Biochemist: The target is a fibronectin type-III domain-containing protein from an Acidobacteriota bacterium.

Target sequence: MSRVDQGKSGELLVKVTPVQRARHYEIRYGALGTGGTPATTFGSTAIASAQKAASVDNLTPGTTYTFQVRAYGKLGFTEWSNPVQRMCI

Starting nanobody sequence: QVQLAESGGGLVQPGGSLRLSCSASGGSSNFYHVGWYRQAPGKQRELVASIFSVEKDDTNYADSVKGRFTISRDNVEKRVYLEMNNLKPEDTAVYYCNAVGNGADYWGQGTQVTVSS

Backbone model:
């Protein structure tokens, strides 16, 4: 599981909970649609370590984003985490 | 849209070698993860080899193929290769190319590798 904090305007900070023996992590994120409908298009970024929060920038202030994380290890990727939503300011 | 195509599979004797190739076409090609998976009949798909490229390349191999298989990529030609040496009957499977990026997973249709005398 992860949490999402506000960074600079247009930036959200994703703190990933470390997974033992993970080699790296993938974060995907998507803007919710009108009326809070599920995201249909996702951006993604990858990080080598869960030590620091990952910065996701160039987001639209006032828009709510959904975030999911998966870890990559010896056997491949885990399943995506439960989503976390946060409005970017 | 991104499309992945595998080639290079075939029938080979034990101890032989094959080189699989995977090409990507269409769309953006900013993949930070590329790899090969395989699935034998009646078994779950398993990771064979992968390259993760964010800060530096990190190569991962299944224990069963270490020292025999080598993954590589050519960013100019947008190709991923799997060199398979000293092939064994247990390597028989459909091999799938995988690429991850742009918020999505991409998979090829698979190429059959059969190791049999």
């Amino acid at each position: 599981m992860s949490r999402v904090d506000q960074g600079k305007s247009g930036e959200l900070l994703v703190k990933v909970t470390p997974v033992q023996r993970a080699r790296h992590y993938e974060i995907r994120y998507g803007a919710l649609g009108t009326g809070g409908t599920p995201a249909t298009t996702f951006g993604s970024t990858a990080i080598a370590s869960a030590q620091k929060a990952a910065s996701v920038d160039n987001l639209t202030p006032g828009t709510t984003y959904t975030f999911q994380v998966r870890a990559y290890g010896k056997l491949g990727f885990t399943e995506w985490s439960n989503p976390v939503q946060r409005m970017c300011i | 849209q991104v499309q992945l195509a595998e080639s290079g599979g075939g029938l080979v004797q034990p101890g032989g070698s094959l080189r699989l190739s995977c090409s990507a076409s269409g769309g953006s090609s900013n993949f930070y993860h590329v790899g090969w998976y395989r699935q034998a009949p009646g078994k779950q798909r398993e990771l064979v080899a992968s390259i993760f490229s964010v800060e530096k390349d990190d190569t991962n191999y299944a224990d069963s193929v270490k020292g025999r298989f080598t993954i590589s990529r050519d960013n100019v030609e947008k190709r991923v290769y799997l060199e398979m040496n000293n092939l064994k009957p247990e390597d028989t499977a459909v091999y799938y190319c995988n690429a991850v990026g742009n918020g999505a997973d991409y998979w090829g249709q698979g190429t059959q590798v059969t190791v049999s005398s």

Structural biologist: All structures and binding effects here are computed predictions, not experimental findings.

Biochemist: Numbering sequentially along each chain, does N102→D in the binder's CDR3 weaken the interaction?

Structural biologist: No, the predicted interaction tightens. The starting nanobody has no reliable placement on the target, whereas this design docks with the backbone of D102 hydrogen-bonded to target S44. A backbone bond doesn't explain why a carboxylate does better than an amide. This design becomes the incumbent, on which further edits are made.

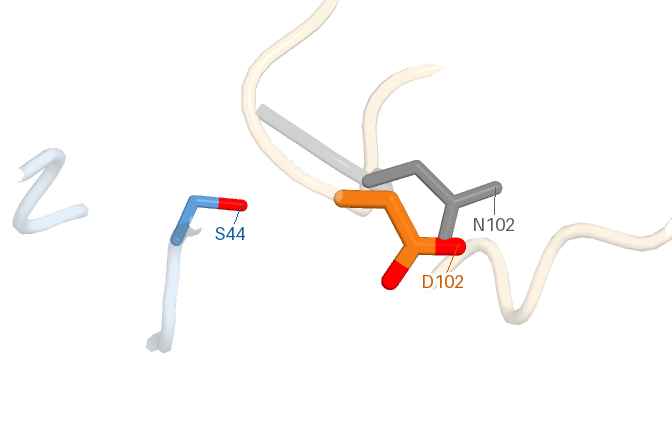
Binder edit N102→D, with the old side chain gray, the new one orange and target S44 blue. Here and below, any dashes link polar atoms that lie close in one sampled model; the description keeps to bonds found in a majority of the models.

Biochemist: Does F52→L in CDR2 strengthen binding?

Structural biologist: No, predicted binding gets much weaker. The binder's F52 rests against target H24, A46, Y72 and F77, and with leucine no convincing complex forms. Hydrophobicity alone seems insufficient for this largely aromatic patch.

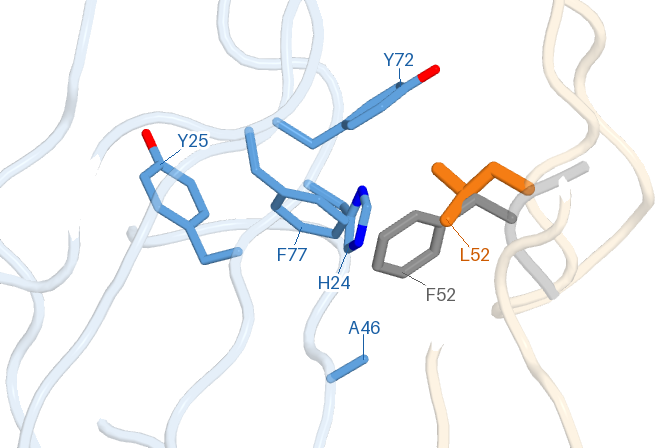
Binder edit F52→L beside target H24, A46, Y72 and F77.

Biochemist: Does the D102→Y variant show enhanced affinity over the incumbent?

Structural biologist: No, predicted affinity is diminished. The docking becomes uncertain, and with it the backbone bond to target S44. A bulky ring may suit this part of CDR3 less well than a short acid.

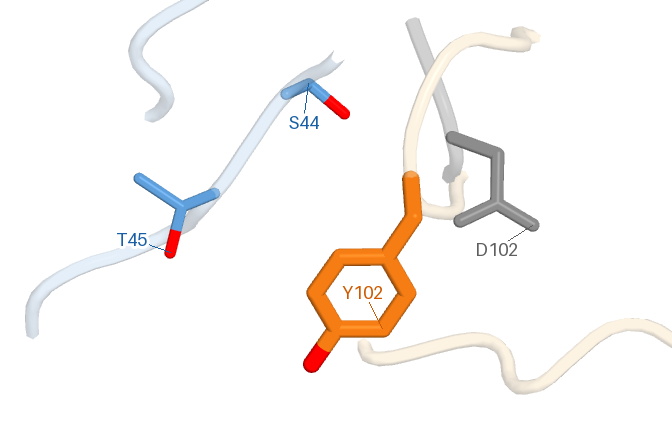
Binder edit D102→Y beside target S44 and T45.

Biochemist: Is binding preserved, improved or reduced following S50→V in CDR2?

Structural biologist: Preserved, in the model. Serine's hydrogen bond to target Y72 gives way to nonpolar contact with the same residue. Binder Y32 leaves target S44 and T45 and meets H24, while binder F52 and V54 pick up target R23 and A48, respectively. Gains and losses may cancel, and the incumbent keeps S50.

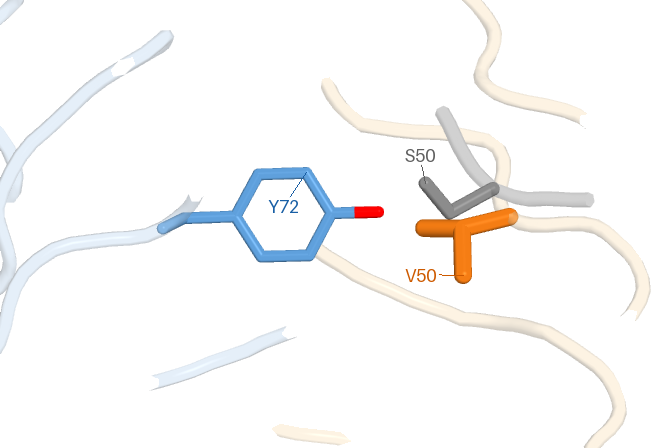
Binder edit S50→V beside target Y72.

Biochemist: Is F52→V a neutral change as far as binding goes?

Structural biologist: No, it's predicted to be detrimental, and the binder loses its defined position. Short, branched valine probably can't reproduce the ring's fit across target H24, A46, Y72 and F77.

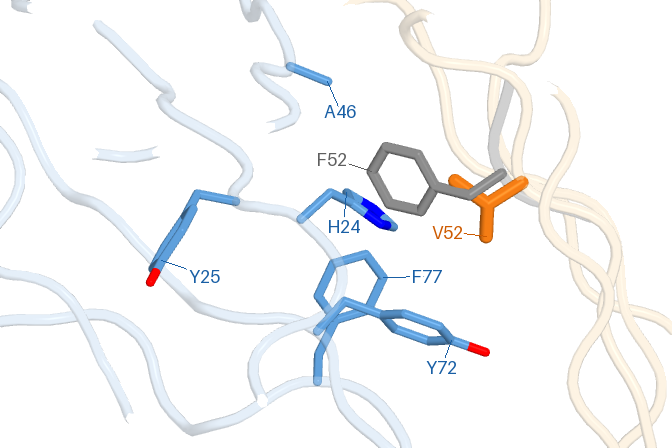
Binder edit F52→V beside target H24, A46, Y72 and F77.

Biochemist: Does F52→D weaken the interaction?

Structural biologist: No, the modelled interaction is essentially unaffected. Aspartate keeps contact with target H24 and Y72 but gives up A46 and F77. Binder V54 and E55 now reach target A48, and binder Y32 trades target S44 and T45 for H24. That rearrangement may compensate for the missing ring. With no clear gain, F52 stays.

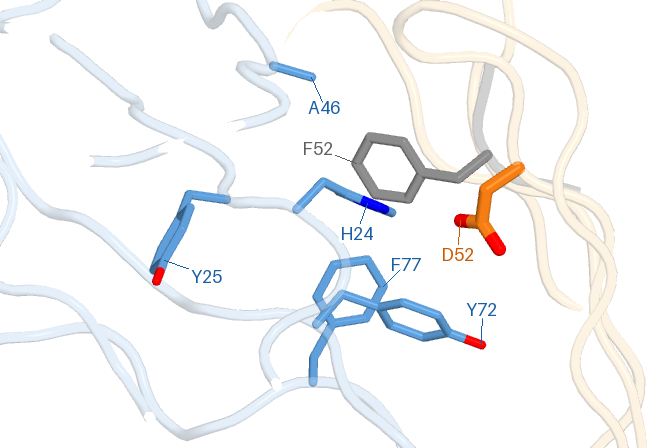
Binder edit F52→D beside target H24, A46, Y72 and F77.

Biochemist: Does S50→Y strengthen binding?

Structural biologist: No, binding is expected to get far weaker. Serine hydrogen-bonds to target Y72, but tyrosine, despite its own hydroxyl, yields no trustworthy arrangement. Since valine is tolerated, I suspect there is too little room for a ring.

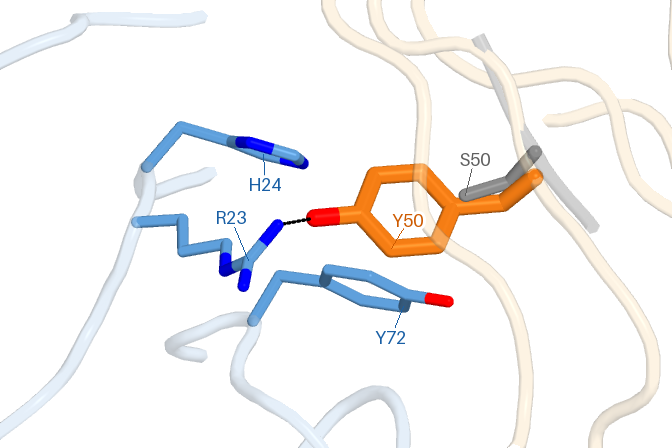
Binder edit S50→Y beside target R23, H24 and Y72.

Biochemist: Does V100→W in CDR3 enhance affinity over the incumbent?

Structural biologist: No, computed affinity is sharply diminished. The binder's V100 sits against target F77, and the tryptophan design can't be placed with confidence. The indole is probably too large for that space.

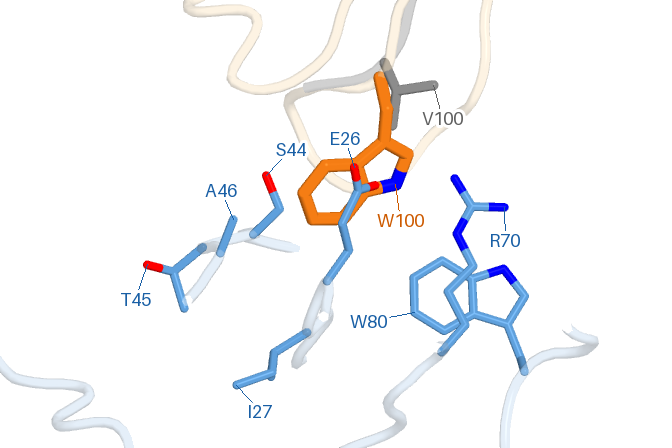
Binder edit V100→W beside target E26, S44, R70 and W80.

Biochemist: Is binding preserved, improved or reduced following D58→E in CDR2?

Structural biologist: Greatly reduced, by prediction. The binder's D58 forms a salt bridge with target R23, and both touches and hydrogen-bonds to target H24. Glutamate keeps the charge, yet the binding mode becomes unclear. Its extra methylene may carry the carboxylate past the spot where it can serve both partners.

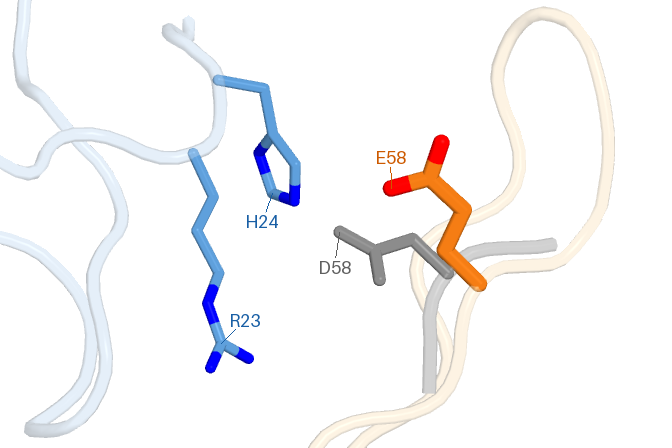
Binder edit D58→E beside target R23 and H24.

Biochemist: Is D102→W neutral for binding?

Structural biologist: No, it's detrimental in the model. The incumbent's backbone bond to target S44 gives way to an unsettled docking. Taken with tyrosine, this suggests that large aromatics sit poorly at this loop position.

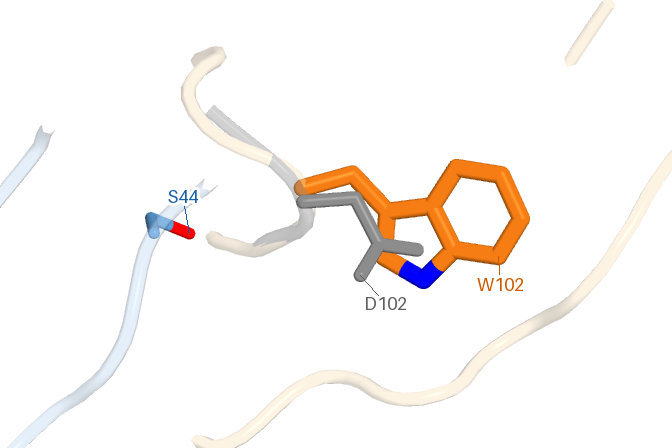
Binder edit D102→W beside target S44.

Biochemist: Does Y32→H in CDR1 weaken the interaction?

Structural biologist: Yes, it weakens the predicted interaction. Tyrosine lies across target E26, S44, T45 and A46, hydrogen-bonding to E26 and S44. Histidine keeps the E26 bond and touches E26 and A46, but loses S44 and T45. Binder D58 also stops packing against target H24. The shorter side chain apparently can't span both target strands as fully.

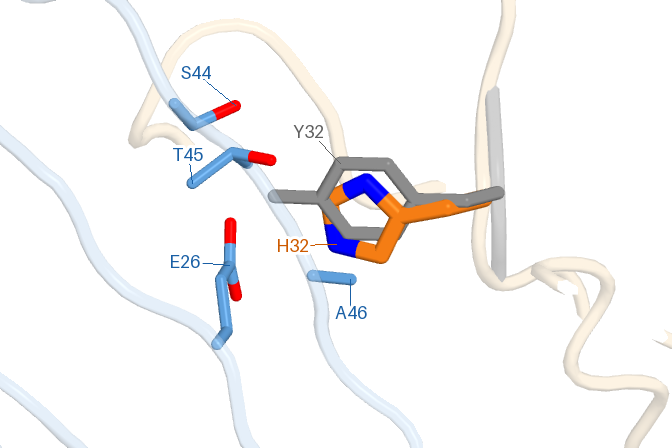
Binder edit Y32→H beside target E26, S44, T45 and A46.

Biochemist: Does V100→A strengthen binding?

Structural biologist: No, computed binding gets weaker. Alanine touches target F77 just as valine does, so the contacts alone don't explain it. A lone methyl may bury less of that ring.

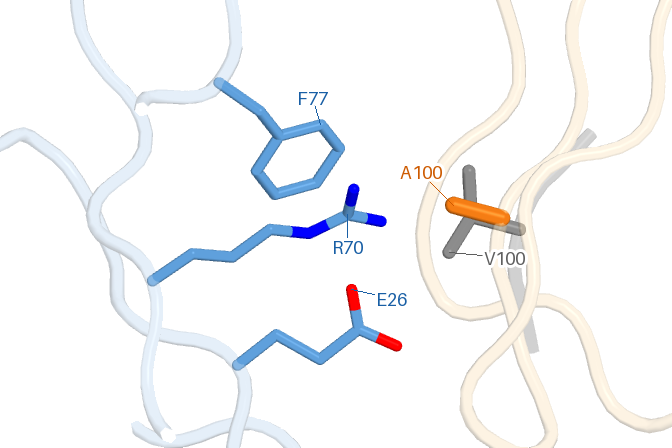
Binder edit V100→A beside target E26, R70 and F77.

Biochemist: Does the V100→I variant have higher affinity than the incumbent?

Structural biologist: No, its expected affinity is lower. With one added carbon, the complex is too uncertain to say whether contact with target F77 survives. Smaller and larger replacements both lose, which suggests a close fit around valine.

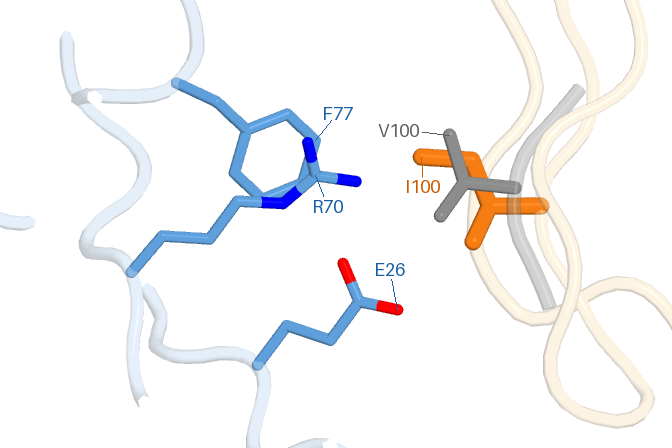
Binder edit V100→I beside target E26, R70 and F77.

Biochemist: Is binding preserved, improved or reduced following F52→N?

Structural biologist: Reduced, the model says. No dependable interface replaces the ring's contacts with target H24, A46, Y72 and F77. Asparagine is about as big as the tolerated aspartate, so charge may matter, though the contacts don't show how.

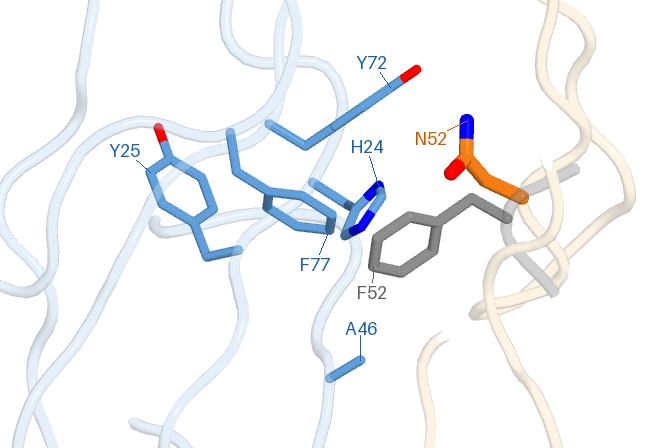
Binder edit F52→N beside target H24, A46, Y72 and F77.

Biochemist: Is G103→V in CDR3 a neutral change?

Structural biologist: No, it's predicted to be highly detrimental. The glycine backbone hydrogen-bonds to target S44, and with valine the binder finds no clear seat. A branched side chain could obstruct that close approach or disfavor a backbone shape that glycine allows.

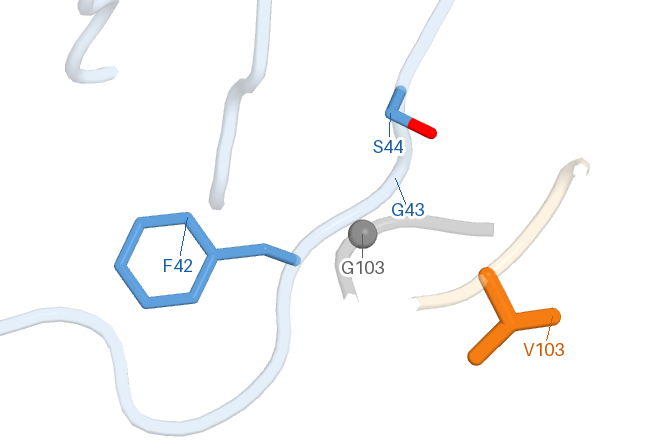
Binder edit G103→V beside target F42, G43 and S44.

Biochemist: Does F52→H weaken the interaction?

Structural biologist: Yes, the modelled interaction weakens severely, and the binder's placement is doubtful. Histidine's smaller, polar ring evidently doesn't stand in for phenylalanine against target H24, A46, Y72 and F77, so aromaticity alone seems insufficient too.

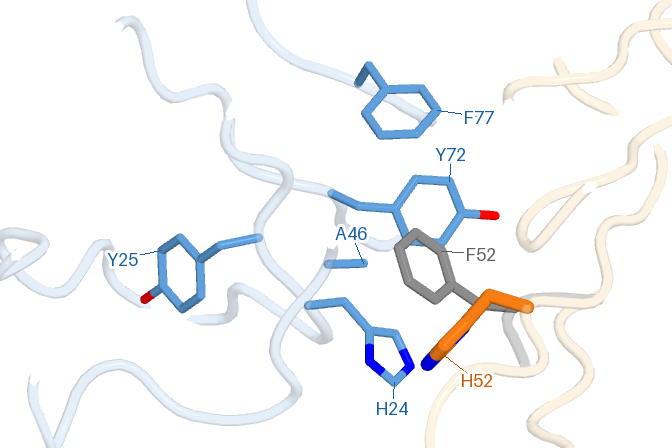
Binder edit F52→H, laid onto the earlier design's pose, beside target H24, A46, Y72 and F77.

Biochemist: Does H33→F in CDR1 strengthen binding?

Structural biologist: Yes, it strengthens predicted binding. Both rings lie against target Y72 and F77, but nonpolar phenylalanine plausibly suits those aromatics better and costs less to strip of water. The gain comes although binder N60 loses its hydrogen bond to the backbone of target G73. F33 joins D102 in the incumbent.

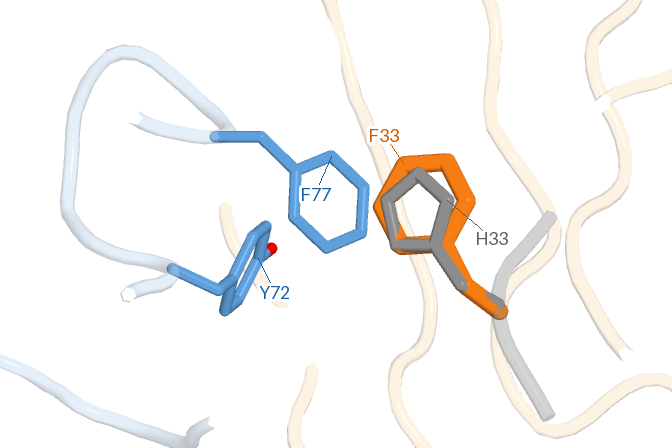
Binder edit H33→F beside target Y72 and F77.

Biochemist: Does the S50→G variant show enhanced affinity over that incumbent?

Structural biologist: Yes, predicted affinity is enhanced, and the edit is kept. Glycine gives up the hydrogen bond to target Y72 and only grazes it, and binder T59 loses a backbone bond to target R23. In return, binder V54 meets target A48, and binder N60 regains its bond to target G73. Removing the side chain may let CDR2 and its neighbors settle more favorably.

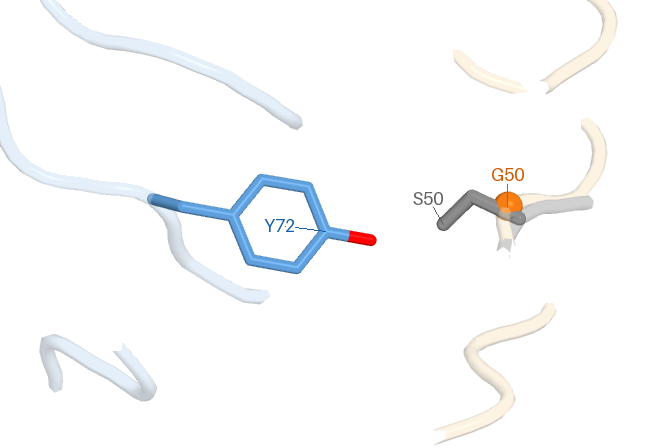
Binder edit S50→G beside target Y72.

Biochemist: Which design is best overall?

Structural biologist: The one carrying N102→D, H33→F and S50→G. It is predicted to bind far better than the start, though confidence in its interface is only moderate.

Final sequence: QVQLAESGGGLVQPGGSLRLSCSASGGSSNFYFVGWYRQAPGKQRELVAGIFSVEKDDTNYADSVKGRFTISRDNVEKRVYLEMNNLKPEDTAVYYCNAVGDGADYWGQGTQVTVSS

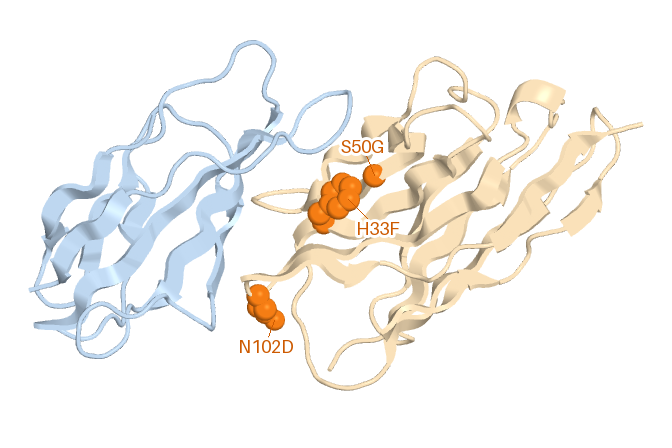
The whole final complex, target pale blue and binder pale orange, with the side chains that differ from the start as orange spheres.

Biochemist: What does this target want from a binder?

Structural biologist: The predictions favor well-fitted nonpolar cover for target Y72 and F77, supplied by phenylalanines at binder positions 33 and 52, with V100 also against F77. Aspartate is a comparable alternative at 52, with rearranged contacts.

Around that patch, they favor polar groups with suitable reach: binder Y32 for target E26 and S44, and binder D58 for target R23 and H24. They also favor binder D102 and G103, whose backbones bond to target S44, and a small residue at binder position 50, preferably glycine.

The modelled framework contributes as well, with binder L47, N60, Y61 and D63 engaging the target stretch from Y72 to L75, while D105 in CDR3 pairs with target R70. No edit tests those contacts.

The predictions argue against large aromatics at binder positions 50, 100 and 102, valine at 103, and leucine, valine, asparagine or histidine at 52. Even the conservative-looking Y32→H, D58→E, V100→A and V100→I are disfavored, so side-chain length and shape appear to matter alongside chemical class.